Reshaping an antibody interface against a transporter

The target is a transporter, or possibly one domain of it: MESQPNNPLHGKTLEAILNELVDYYGWEQMGYYVNINSFQHEPSVKSSLNFLRKTPWARKKVEDLYLKMQERK

The starting binder is an antibody Fv: VH: EVKLVESEGGLVQPGSSMKFSCTASGFTFNLYNMAWVRQVPGKGLEWVANIGIFGKYTDYLDSLKSRFIISRDNAKNILYLQMSSLKSEDTATYYCARDDGPRGFKYWGQGTTLTVSS VL: DIVMTQSQKFMSTSVGDRVSVTCKASQNIGNLLAWYQQKPGQSPKALIYSASTRFSGVPDRFTGSGSGTDFTLTINNVQSEDLAYFCQQTYDNRATFGGGTKLEIK

Binder residues carry H: for the heavy chain or L: for the light, target residues have no prefix, and numbering is sequential along each chain. All structures and effects on binding are computed, resting on a prediction model's assessment of the interface, and none is measured.

The site is largely helical, centred on the stretch from Val22 to Tyr33. The second heavy-chain loop offers backbone hydrogen bonds to Asp23, the first lies against Trp27 and Glu28, and the third against Gln29 and Tyr32. The third light-chain loop reaches Tyr24 and Gln29, with Arg72 nearby.

What happens if we change H:Asp100 to Ser, where the aspartate only grazes Glu28? Predicted binding is about the same, and the parent sequence, our best design so far, stays. Serine hydrogen-bonds to Glu28 and removes an acid from beside another acid, but that apparently counts for little here.

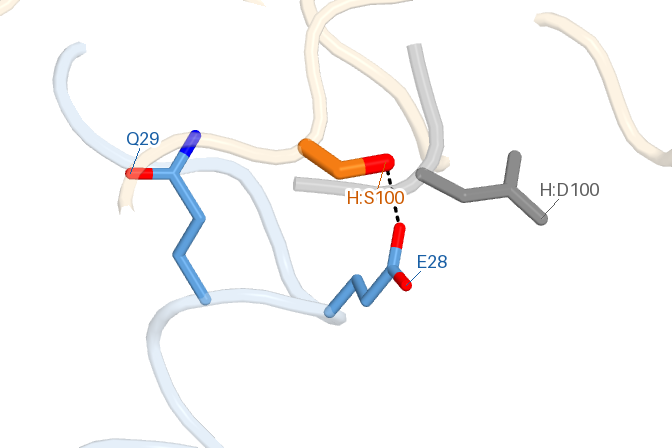
H:Asp100 to Ser beside Glu28 and Gln29, with the old side chain gray, the new one orange and target residues blue. These views use one predicted model apiece and draw its polar contacts as dashes; only those that persist from model to model count as bonds in the text.

H:Lys56 makes only faint contact with Asp23, so what do you expect from H:Lys56 to Gly? The mutant comes out level in the prediction and is set aside. Glycine bonds to Asp23 through its backbone, and the lysine's charge seems dispensable.

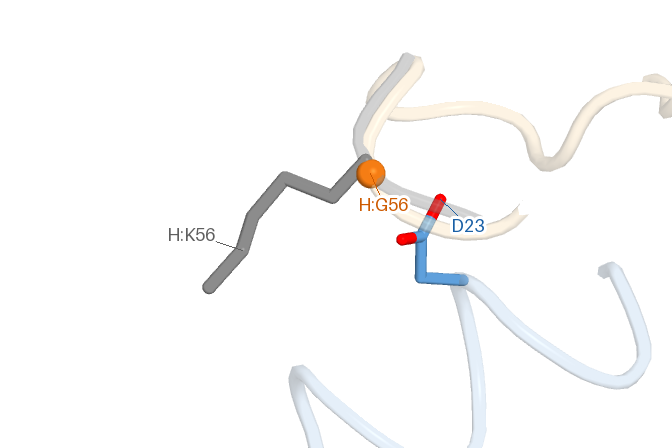
H:Lys56 to Gly, shown with Asp23.

H:Ile53 rests against Val22 and Trp27 while its backbone bonds to Asp23. How does H:Ile53 to Gly fare? The prediction hardly moves, so isoleucine stays. The backbone bond survives, H:Phe54 now touches Val45, and the backbone of H:Gly55 bonds to Asp23, which may make up for the missing side chain.

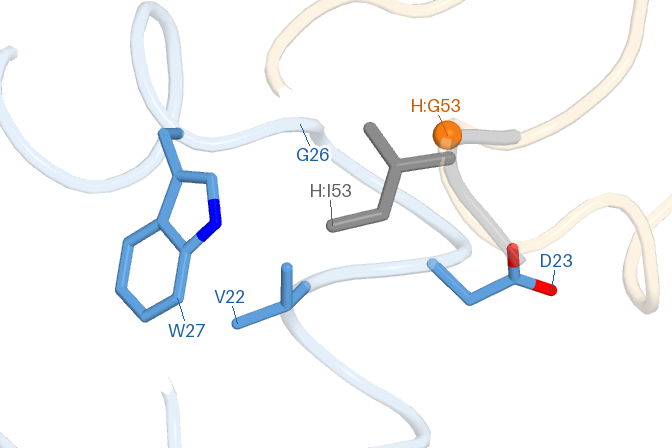
H:Ile53 to Gly among Val22, Asp23, Gly26 and Trp27.

Next door, H:Phe54 lies on Val22 and Asp23, with its own backbone bond to Asp23. What does H:Phe54 to Met do? There is no real predicted change, and the mutation is dropped. Methionine keeps the Asp23 contacts and trades Val22 for Asn19, while H:Leu31 reaches Pro43. A flexible nonpolar chain can apparently stand in for the ring.

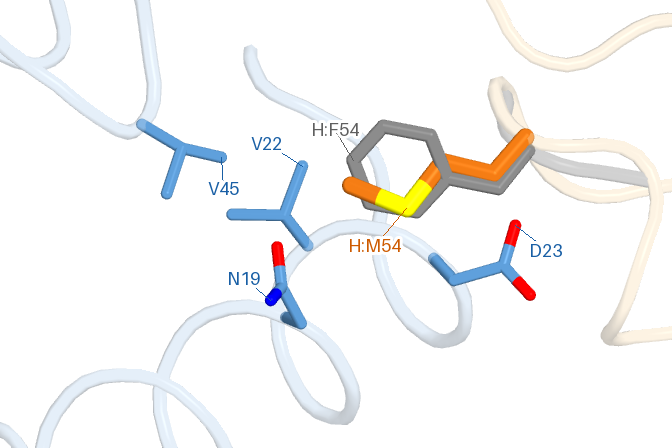
H:Phe54 to Met near Asn19, Val22, Asp23 and Val45.

What if we combine H:Tyr32 to Met, H:Ile53 to Asn and L:Asn31 to Asp? The tyrosine leans on Glu28, the isoleucine meets Val22, Asp23 and Trp27, and L:Asn31 has no consistent partner. This mutant is predicted to bind more weakly and is discarded. Its placement on the target is too uncertain for contacts to explain the loss, and we cannot single out one mutation.

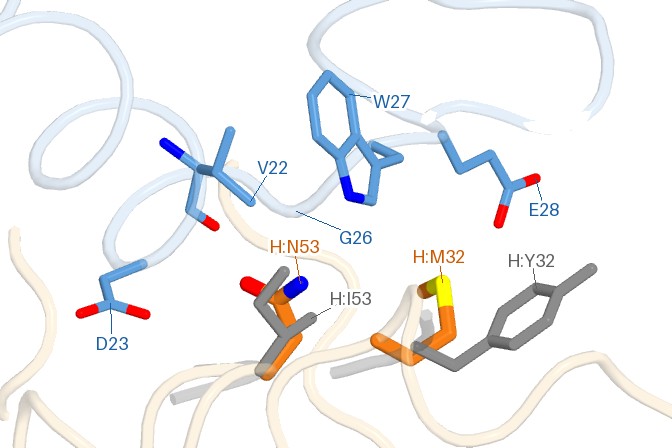
H:Ile53 to Asn and H:Tyr32 to Met, with Val22, Asp23, Gly26, Trp27 and Glu28.

L:Tyr91 just brushes Tyr33 and Arg72. Where does L:Tyr91 to Arg leave us? About where we were in the prediction, so tyrosine remains. The new arginine puts positive charge close to Arg72, but L:Asp92 gains a salt bridge to that same residue, and the effects may cancel.

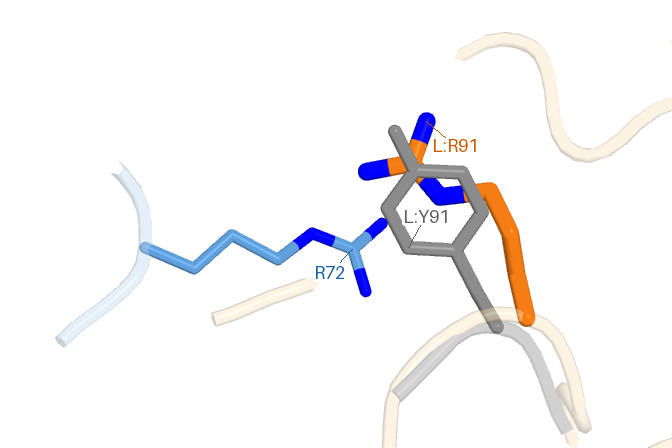
L:Tyr91 to Arg beside Arg72.

Return to the isoleucine lying on Val22 and Trp27: what about H:Ile53 to Gln? Modelled binding is much the same, and the parent sequence stands. Glutamine keeps the Val22 contact and the backbone bond to Asp23, and hydrogen-bonds to Trp27. H:Asn33 also bonds to the backbone of Asp23, and L:Asn31 to Tyr32. Added hydrogen bonds need not pay, perhaps because they replace bonds to water.

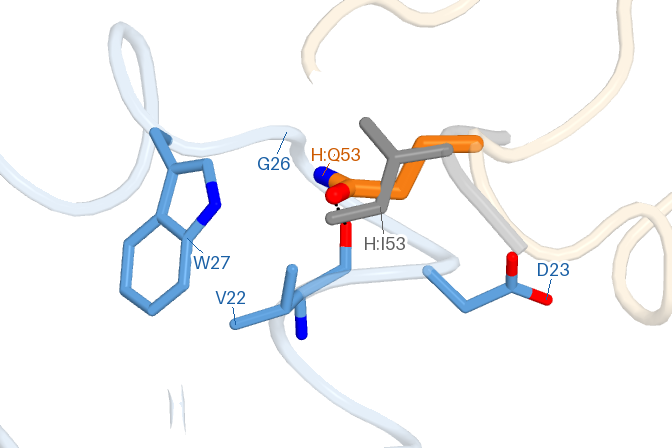
H:Ile53 to Gln, shown with Val22, Asp23, Gly26 and Trp27.

H:Leu31 sits against the ring of Trp27. What follows from moving its branch point, H:Leu31 to Ile? The two are roughly tied in the prediction, and leucine is retained. Isoleucine meets Trp27 too, suggesting that either nonpolar shape serves.

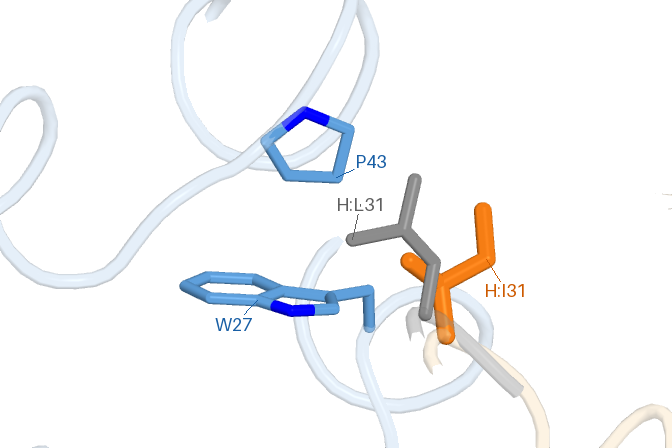
H:Leu31 to Ile near Trp27 and Pro43.

H:Tyr57 lies against Asp23 and Tyr24, and its backbone bonds to Asp23. How about H:Tyr57 to Ile? This is a predicted loss, so we keep tyrosine. No dependable bound arrangement emerges, and we can only suspect that a short, branched chain covers Tyr24 less well than a flat ring.

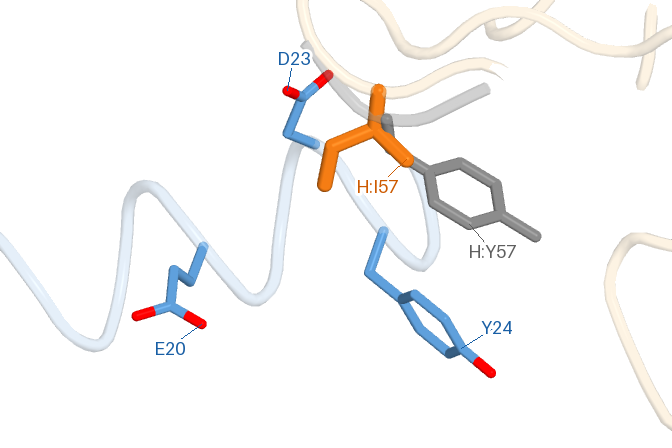
H:Tyr57 to Ile alongside Glu20, Asp23 and Tyr24.

Now take H:Leu31 to Met, H:Tyr57 to Asp and L:Asn31 to Leu together. The first position touches Trp27, the second Asp23 and Tyr24, and the third nothing consistently. What is your guess? The mutant comes out far behind in the prediction and is rejected. It cannot be placed reliably on the target. An acid near Asp23 is a plausible liability, but none of these mutations is tested alone.

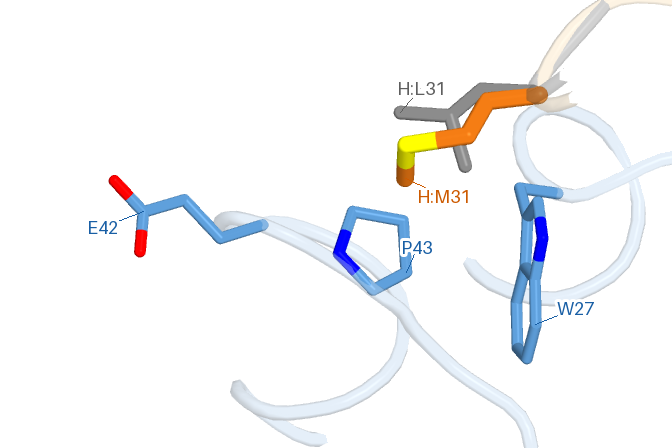
H:Leu31 to Met near Trp27, Glu42 and Pro43, with the mutant laid onto the earlier design's pose.

H:Gly52 is in slight contact with Asp23. What comes of H:Gly52 to Tyr? It is predicted to bind far more weakly, and glycine stays. There is no trustworthy complex to inspect, but a bulky ring probably crowds or distorts the loop that holds Asp23.

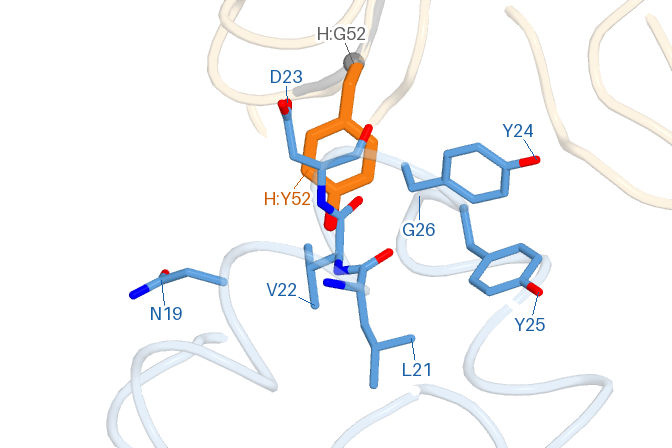
H:Gly52 to Tyr, overlaid on the earlier design's pose, with Asn19 and Leu21 through Gly26.

H:Asn33 skims the stretch from Val22 to Gly26. What comes of H:Asn33 to Lys? A large predicted gain, making this mutant the parent sequence. Lysine lies along Tyr25 and hydrogen-bonds to Gln29 and the backbone of Tyr24. Meanwhile H:Phe54 meets Val45 and the backbone of H:Gly55 bonds to Asp23, although H:Tyr57 no longer presses on Asp23. Reach is the likely reason: lysine's carbon chain can cover a ring while delivering its amine to partners that asparagine cannot engage.

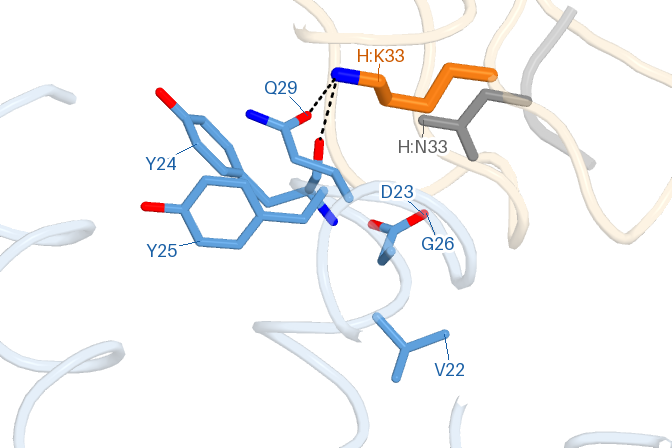
H:Asn33 to Lys, with Val22 through Gly26 and Gln29.

In this parent sequence, the backbone of L:Tyr91 bonds to Arg72. What does L:Tyr91 to Asp bring? Predicted binding is essentially unchanged, and the mutation is not kept. Aspartate preserves that bond and adds a salt bridge to Arg72, but H:Lys33 loses its bond to the backbone of Tyr24, possibly an even trade.

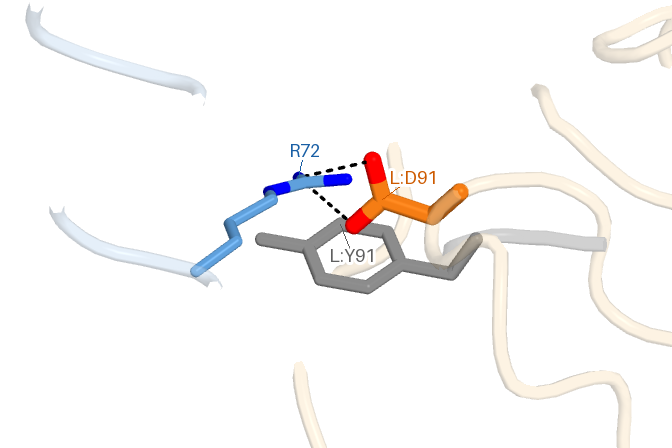
L:Tyr91 to Asp beside Arg72.

H:Asp100 now sits near the like charge of Glu28, L:Asp92 has no regular contact, and L:Asn93 touches Tyr24 and bonds to its backbone. What happens with H:Asp100 to Ser, L:Asp92 to Pro and L:Asn93 to Pro together? The mutant is predicted to bind more tightly, and all three enter the parent sequence.

Serine hydrogen-bonds to Glu28, L:Pro92 nestles against Tyr25 and Tyr33, and L:Pro93 against Tyr24. H:Tyr32 settles on Glu28 and H:Lys33 on Tyr24 and Gly26, while H:Phe54 leaves Val45 and H:Arg103 loses its salt bridge to Glu28. Prolines suit aromatic faces and may stiffen the loop, and serine may relieve repulsion. Serine alone made little difference in an earlier background, but we cannot divide the credit here.

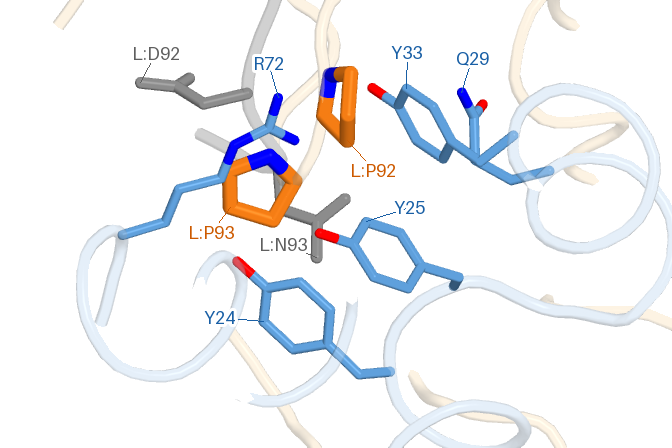
L:Asp92 to Pro and L:Asn93 to Pro among Tyr24, Tyr25, Gln29, Tyr33 and Arg72.

With the prolines beside it, L:Tyr91 only grazes Arg72. How does L:Tyr91 to Asp do in this setting? It draws level in the prediction, so tyrosine stays. Aspartate bonds to Tyr33 and forms a salt bridge with Arg72, and the backbone of L:Pro92 also bonds to Arg72. However, H:Lys56 loses its backbone bond to Asp23, which may offset these additions.

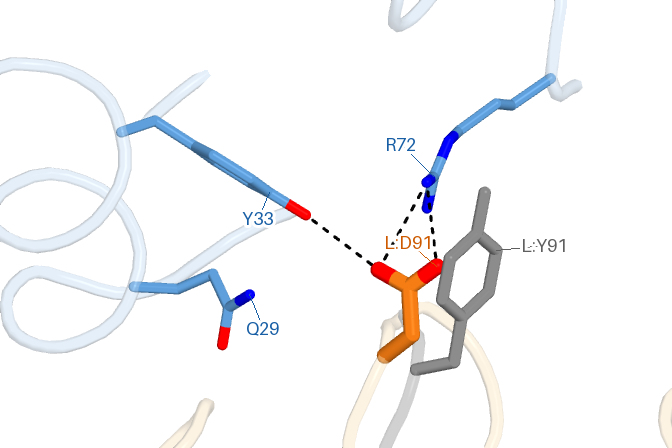
L:Tyr91 to Asp, shown with Gln29, Tyr33 and Arg72.

H:Pro102 rests on Gln29 and Tyr32. What do you expect of H:Pro102 to Tyr? It comes out ahead in the prediction and is carried forward. Tyrosine keeps both contacts and adds a backbone hydrogen bond to Gln29. H:Tyr57 presses on Asp23 again, while H:Ile53 loses a bond between its backbone and that of Asp23. The gain may come from the larger ring, or from the backbone NH that proline lacks.

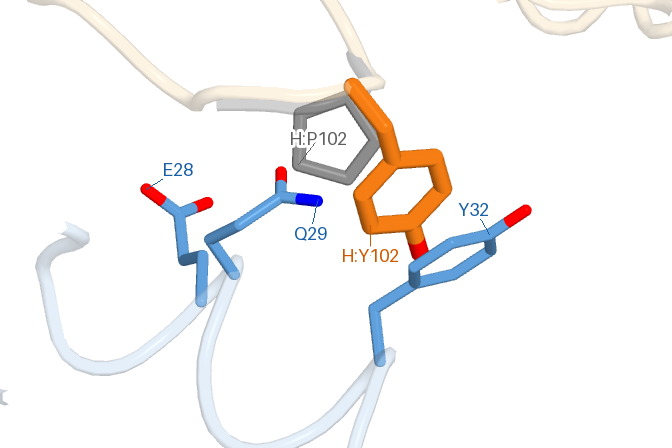
H:Pro102 to Tyr near Glu28, Gln29 and Tyr32.

The best design overall therefore carries H:Asn33 to Lys, H:Asp100 to Ser, H:Pro102 to Tyr, L:Asp92 to Pro and L:Asn93 to Pro. It is predicted to bind far more tightly than the starting antibody, with a confidently modelled interface.

Its sequence is: VH: EVKLVESEGGLVQPGSSMKFSCTASGFTFNLYKMAWVRQVPGKGLEWVANIGIFGKYTDYLDSLKSRFIISRDNAKNILYLQMSSLKSEDTATYYCARDSGYRGFKYWGQGTTLTVSS VL: DIVMTQSQKFMSTSVGDRVSVTCKASQNIGNLLAWYQQKPGQSPKALIYSASTRFSGVPDRFTGSGSGTDFTLTINNVQSEDLAYFCQQTYPPRATFGGGTKLEIK

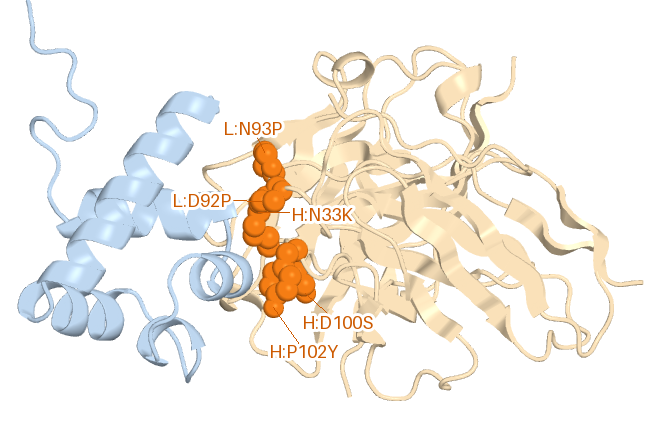
The whole final complex, with the target pale blue, the binder pale orange and side chains that differ from the start as orange spheres.

What, then, does this target want from a binder? The predictions most clearly favor lysine at H:33, long enough to lie along Tyr25 and bond to the backbone of Tyr24. They favor a loop from H:53 to H:57 that holds Asp23 through its backbone, with glycine before it at H:52 and a tyrosine ring at H:57 against Tyr24. They also favor tyrosine at H:102 over Gln29 and Tyr32 and, as a set, a small neutral partner for Glu28 at H:100 with prolines at L:92 and L:93 against the target's tyrosines.

There is more latitude at H:31, where either branched nonpolar residue covers Trp27, and in the side chains at H:53, H:54 and H:56. A salt bridge from L:91 to Arg72 brings no predicted advantage. What the predictions advise against is bulk at H:52 and giving up the ring at H:57.